# Mutating a minibinder against a DjlA domain protein

The binder covered a mostly helical surface of its target, where hydrophobic side chains lay among polar and charged ones and short loops exposed their backbone. The target was a co-chaperone DjlA N-terminal domain-containing protein from Roseobacteraceae, and the binder was an 86-residue miniprotein. All structures and outcomes here were computed, so any effect on binding is presumably a fair guess but was never measured.

Target sequence: MGLFSKLRKGGSASSDSLTKAVLMPSVMTMISDGSVDDSELMQLANLCTFSPIFAGQTPDTTMRQIKELIGELTTGDVQALVDRTKNELTMGMRETAVLFAMRIAMADGRIDEGERKALLIMGSQFEIPENKFMVMFDVTAMLQRAPERVS

Starting binder: MTVKEFLKTPVGKEFLEALKNEDIEKVYKIYKENKKEFKEFKKLLLKETKEELKVFINLFFFFLNVDPEQAKKLIKIIKEIVEELQ

The binder faced the target mainly through its fifth and sixth helices. Each trial mutated the current lead, meaning the best design up to that point, and was compared with it.

## Trial 1: Phe62Gln

With Phe62Gln, the modelled interface deteriorated sharply. The phenylalanine, in helix 5, had rested against the target's Met28, Val78 and Gln79, whereas the mutant could not be placed reliably. A flexible, polar amide probably made a poor substitute for a ring on this largely hydrophobic patch.

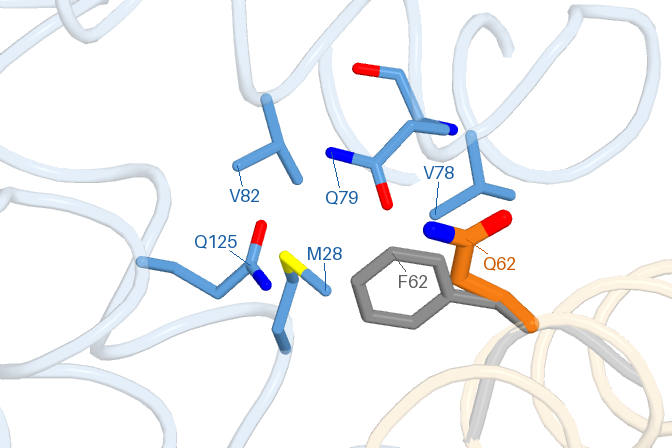
Phe62Gln overlaid on the lead's pose near target Met28, Val78 and Gln79, with the old side chain gray, the new one orange and target residues blue. Here and below, any dashes link polar atoms that lie close in one sampled model; the text follows the consensus of the predictions, so the two can differ.

## Trial 2: Leu59Tyr + Phe62Gln

Leu59Tyr + Phe62Gln also caused a large deterioration in the modelled interface, leaving the binder's position uncertain. Leu59, a turn away from Phe62, had contacted the target's Ile31 and Val78. Tyrosine there did not compensate for the lost phenylalanine, but its own effect was obscured because Phe62Gln was already so damaging.

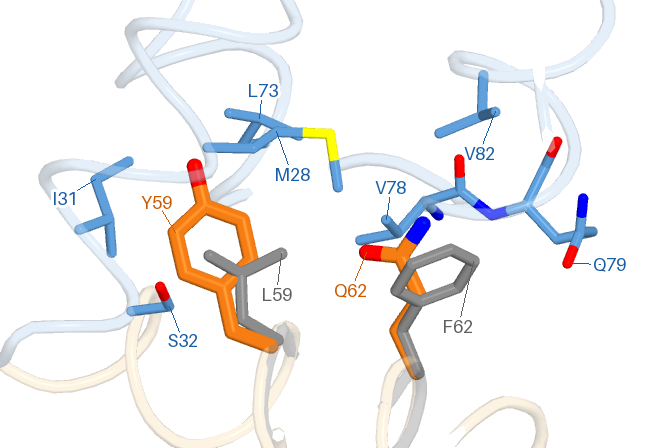
Leu59Tyr + Phe62Gln overlaid on the lead's pose near target Met28, Ile31 and Val78.

## Trial 3: Glu51Asn

Glu51Asn left the modelled interface essentially unchanged. Both side chains only grazed the target's Thr74, so the charge at this spot in helix 5 seemed unimportant. The binder's Asn58 lost its hydrogen bond to the backbone of target Gly76 at no evident cost. The mutation was not kept.

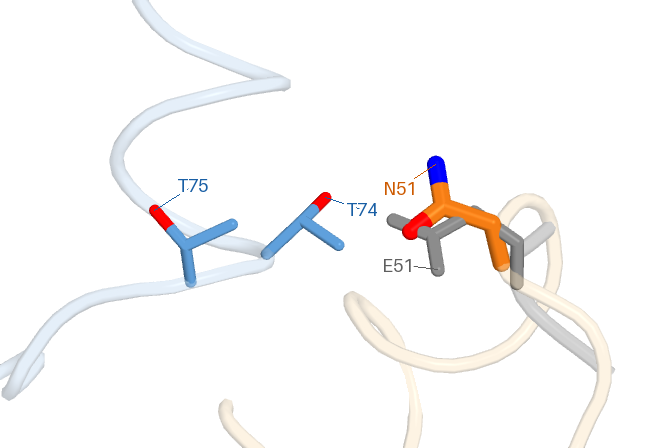
Glu51Asn beside target Thr74 and Thr75.

## Trial 4: Val66Leu

The modelled interface improved with Val66Leu, which became the current lead. At the end of helix 5, valine and leucine alike made only marginal contact with the target's Gln79, Ile121 and Gln125, so the contacts did not explain the gain. Leucine's greater preference for helices may have helped.

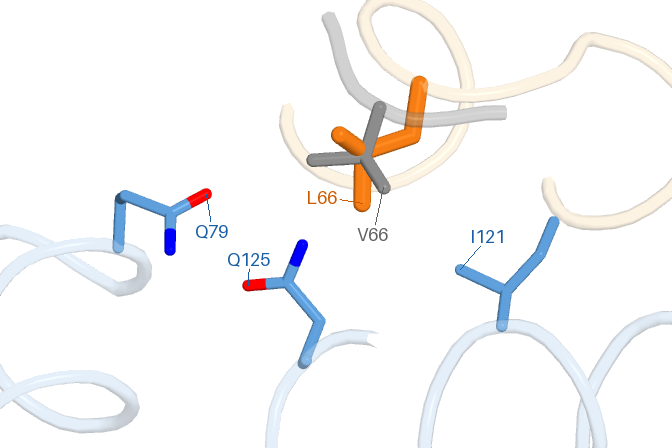
Val66Leu near target Gln79, Ile121 and Gln125.

## Trial 5: Val55His

After Val55His, the modelled interface deteriorated severely. Val55, in helix 5, had nestled against the target's Ile31, Leu73 and Thr74, and the mutant had no dependable placement. Histidine was probably too bulky and polar for this mostly nonpolar site.

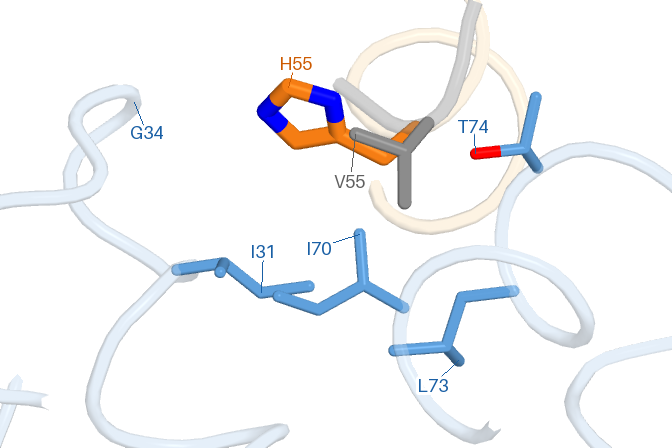
Val55His among target Ile31, Leu73 and Thr74.

## Trial 6: Leu46Thr

Leu46Thr made no real difference to the modelled interface. This position lay in helix 4, where neither residue consistently reached the target, and the lead kept its leucine.

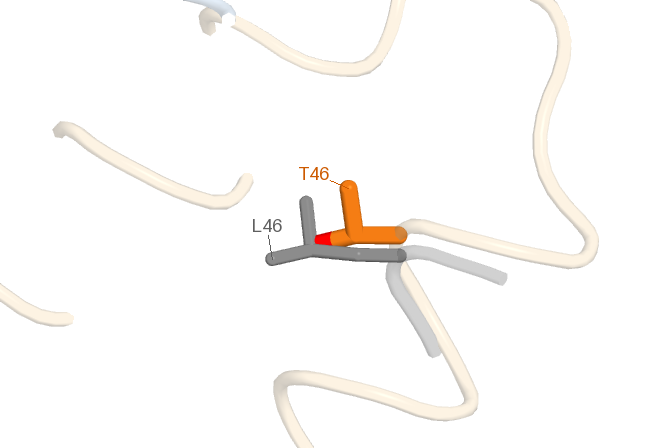
Leu46Thr, with no target residue close enough to draw.

## Trial 7: Lys54Glu

Lys54Glu made the modelled interface deteriorate greatly. The lysine, in helix 5, had lain against the target's Thr74, and with glutamate the binding pose became uncertain. No salt bridge had been seen here, so the cause may have been the loss of lysine's long aliphatic stem or the added negative charge near a target with several acidic residues.

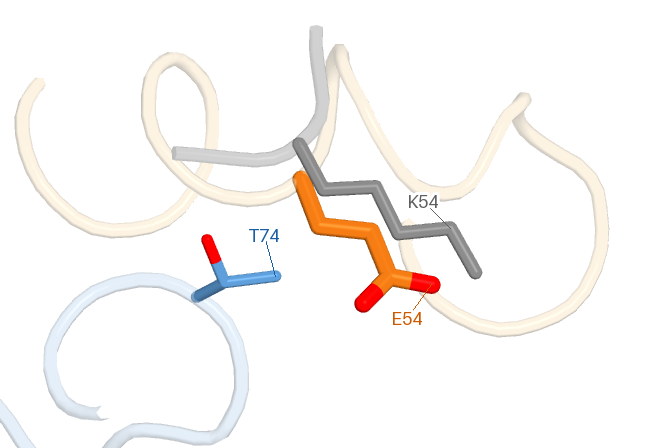
Lys54Glu next to target Thr74.

## Trial 8: Asn58Trp + Gln70Gly

A steep deterioration of the modelled interface followed Asn58Trp + Gln70Gly, and no trustworthy pose emerged. Asn58, in helix 5, had hydrogen-bonded to the backbone of target Leu73 and Thr74, while Gln70, in helix 6, had leaned on target Ala118 and Ile121. Tryptophan could have crowded the first site, and glycine could have emptied the second and loosened its helix. Their effects could not be separated.

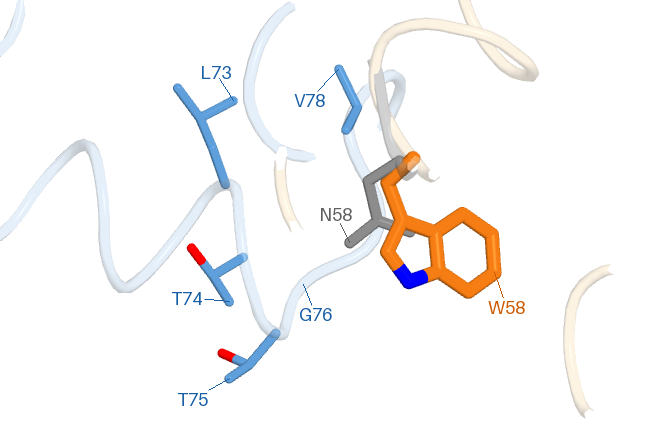
Asn58Trp overlaid on the lead's pose near target Leu73, Thr74 and Gly76.

## Trial 9: Phe56Leu

The modelled interface deteriorated markedly with Phe56Leu. This helix 5 phenylalanine had covered the target's Ile31, Gly34 and Val36, and leucine retained Ile31 and Val36 but lost Gly34. Glycine leaves its backbone exposed, and a flat ring probably covered that stretch better than a smaller, branched side chain.

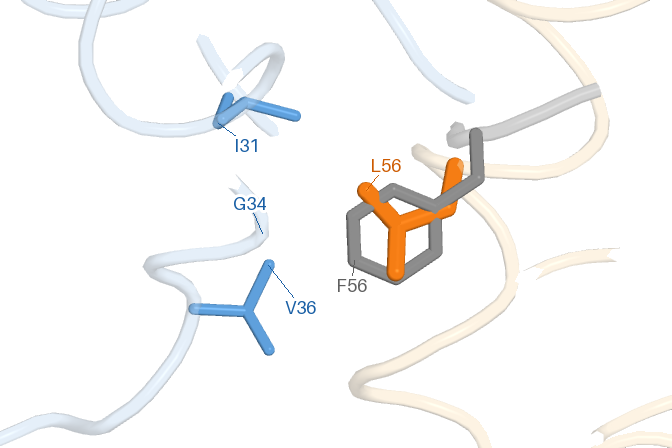
Phe56Leu against target Ile31, Gly34 and Val36.

## Trial 10: Val55Met

With Val55Met, the modelled interface deteriorated. Methionine preserved valine's contacts with target Ile31, Leu73 and Thr74 and extended to Val36 and Ile70, while the binder's Glu51 settled against Thr74. Touching more of the target therefore did not ensure a better design. Together with the histidine result, this suggested a site suited to a compact side chain.

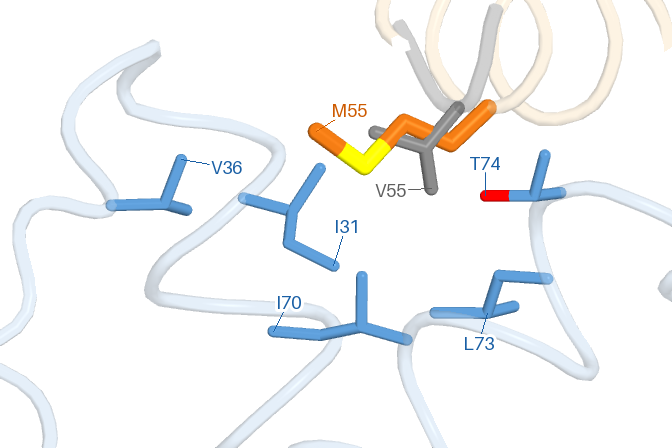
Val55Met among target Ile31, Val36, Ile70, Leu73 and Thr74.

## Trial 11: Leu74Ile + Ile77Met

Leu74Ile + Ile77Met led to a deterioration in the modelled interface. Both positions lay in helix 6. Leucine's firm contact with target Ser32 became a glancing one with isoleucine, and methionine lost the faint contact that Ile77 had made with target Gly34. Either change in shape could have loosened this edge of the interface.

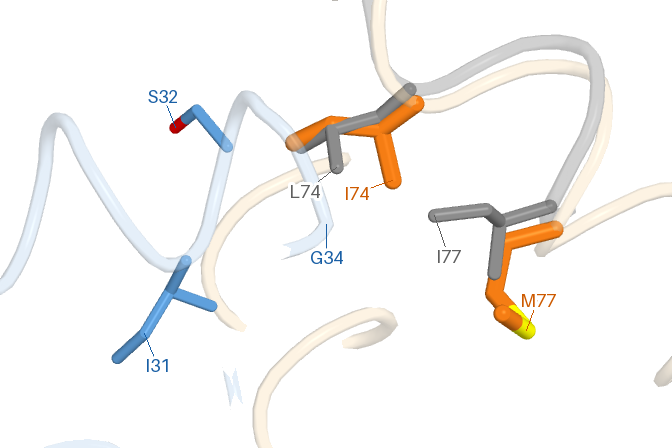
Leu74Ile + Ile77Met near target Ser32 and Gly34.

## Trial 12: Pro68Lys

The modelled interface held steady with Pro68Lys. Neither proline nor lysine, at the start of helix 6, had lasting contact with the target, which probably explained the indifference. The mutation was not carried forward.

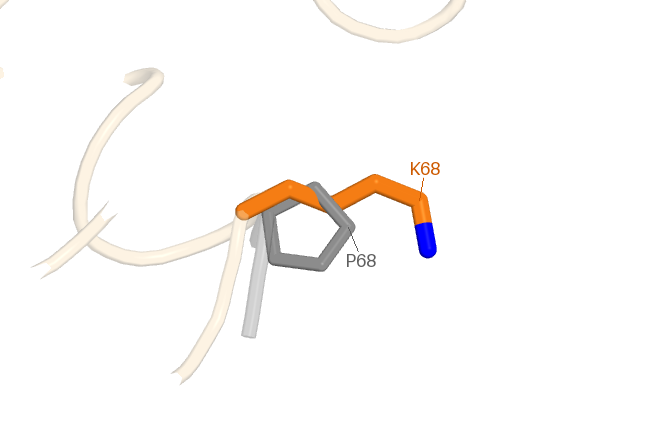
Pro68Lys, with no target residue near enough to show.

## Trial 13: Leu59Val + Phe63His

Leu59Val + Phe63His improved the modelled interface, and both helix 5 mutations joined Val66Leu in the current lead. Valine kept leucine's contacts with target Met28 and Ile31 but gave up Val78. Phe63 had only brushed target Met28 and Ser32, whereas histidine sat against Ser32 and hydrogen-bonded to it. The binder's Val55 also reached target Ile70.

A polar ring plausibly suited the serine, and a smaller residue at 59 may have let the helix settle closer. Neither mutation was tried alone, so the gain belonged to the pair.

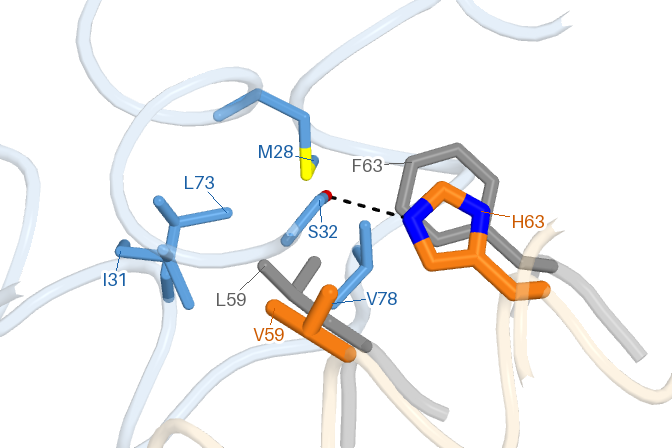
Leu59Val + Phe63His near target Met28, Ile31, Ser32 and Val78.

## Trial 14: Asn58Ser

On introducing Asn58Ser, the modelled interface deteriorated substantially. Serine hydrogen-bonded to the backbone of target Leu73 and Gly76, just as asparagine had in the current lead, so the contacts did not account for the loss. Asparagine's reach or bonding geometry may have mattered.

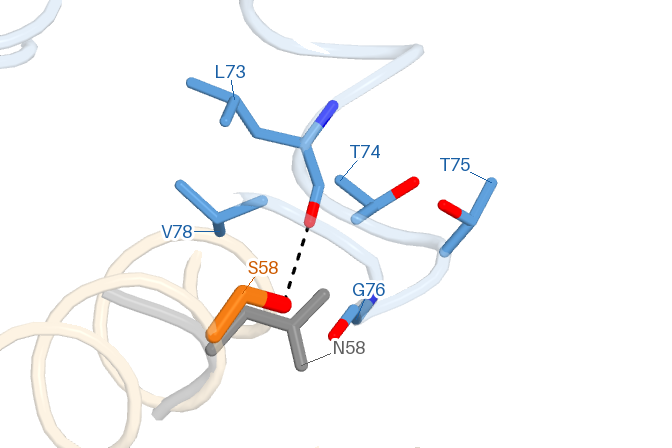
Asn58Ser beside target Leu73, Thr74 and Gly76.

## Trial 15: Phe62Val

Phe62Val brought a major deterioration of the modelled interface. In the current lead, the ring had lain on target Val78 and Gln79, but the valine mutant could not be positioned with confidence. Since valine is nonpolar, hydrophobicity alone appeared insufficient, and the site probably needed a broad side chain.

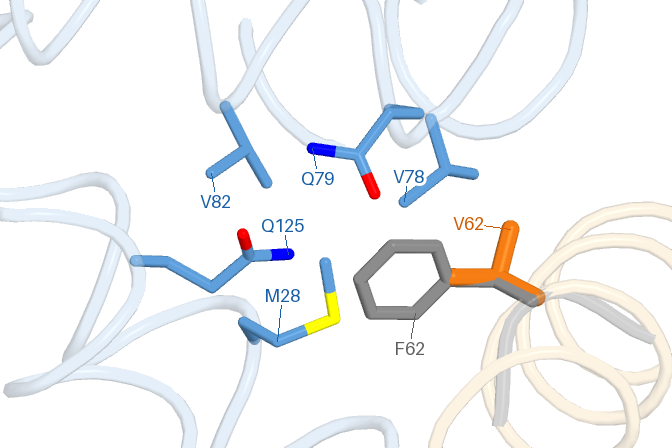
Phe62Val overlaid on the lead's pose near target Val78 and Gln79.

## Trial 16: Phe56Leu

Tried on the newer lead, Phe56Leu again made the modelled interface deteriorate, though less drastically. This time leucine kept target Gly34 and Val36 and lost Ile31. In both backgrounds, it seemed too small to span the whole patch that phenylalanine covered.

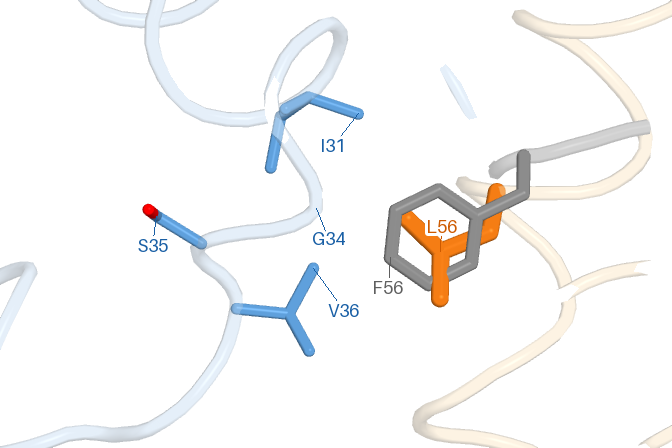
Phe56Leu against target Ile31, Gly34 and Val36.

## Trial 17: Val55Leu + Phe62Ile

The modelled interface deteriorated heavily with Val55Leu + Phe62Ile, and the binder had no reliable pose. Val55 had fitted against target Ile31, Ile70, Leu73 and Thr74, and Phe62 against Val78 and Gln79. Enlarging the first residue and removing the ring from the second both echoed earlier losses, so either could have been responsible.

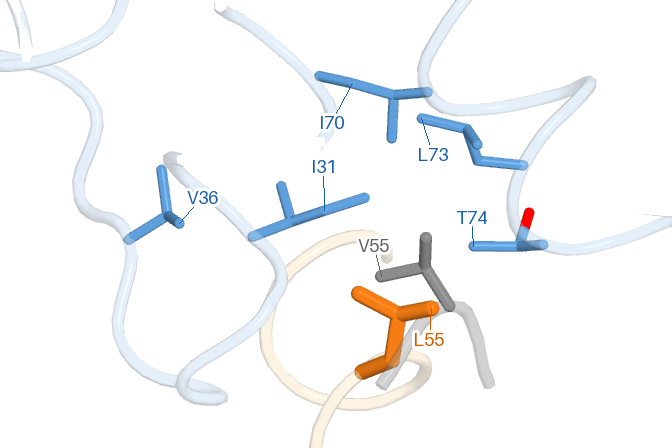
Val55Leu among target Ile31, Ile70, Leu73 and Thr74.

## Trial 18: Phe62Trp

With Phe62Trp, the modelled interface improved, and the mutation was kept. Tryptophan preserved the contacts with target Val78 and Gln79, extended to Val82 and Gln125, and hydrogen-bonded to Gln79. The binder's Asn58 lost its bond to the target's Gly76 backbone. The indole probably suited this mixed patch by offering a larger aromatic face and a hydrogen-bond donor together.

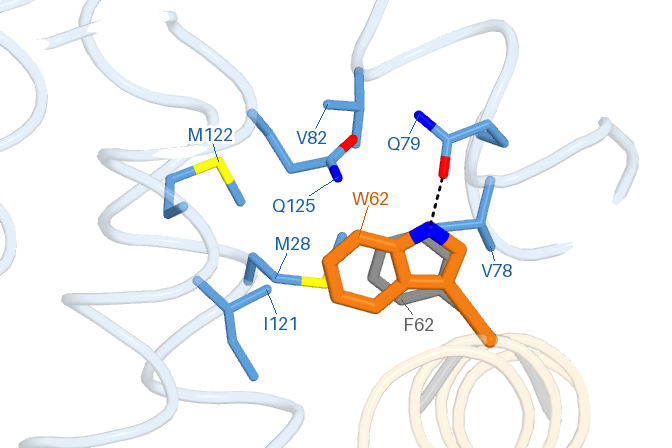
Phe62Trp near target Val78, Gln79, Val82 and Gln125.

## The resulting design

The best design carried Leu59Val + Phe62Trp + Phe63His + Val66Leu, all in helix 5. Its modelled interface was greatly improved over the start and was predicted with confidence.

Final binder: MTVKEFLKTPVGKEFLEALKNEDIEKVYKIYKENKKEFKEFKKLLLKETKEELKVFINVFFWHLNLDPEQAKKLIKIIKEIVEELQ

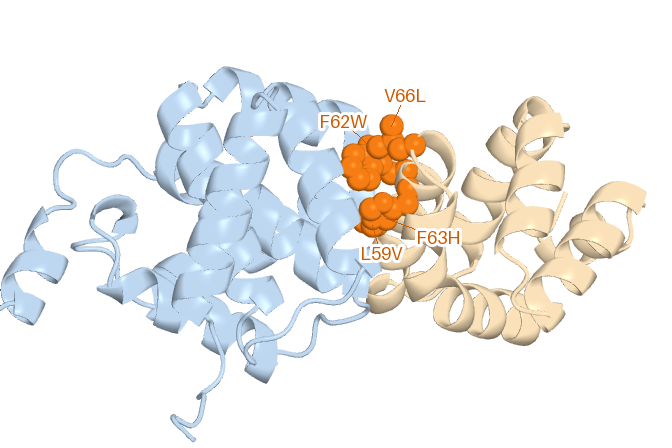
The whole final complex, with the target pale blue, the binder pale orange and side chains that differ from the start as orange spheres.

## What this target wants from a binder

The predictions favored a helix 5 whose side chains matched the target in shape as well as hydrophobicity. They favored a large aromatic at binder position 62, ideally tryptophan, over target Val78 and Gln79, phenylalanine at 56 across target Ile31, Gly34 and Val36, and a compact valine at 55. Lys54 beside target Thr74 and Asn58 against the neighboring backbone were worth preserving. Val59 and His63 were favored as a pair, with histidine bonding to target Ser32, and leucine was preferred to valine at 66.

Further support in the model came from binder Asp67 and Gln70 near target Ile121, Leu74 on target Ser32, and salt bridges from Lys73 to target Asp33, Asp112 and Glu115, although none of these positions was mutated alone.

The predictions argued against nonaromatic residues at 56 or 62, larger ones at 55, glutamate at 54 and serine at 58. Mutations at 46, 51 and 68, on or beyond the rim of the interface, offered no computed benefit.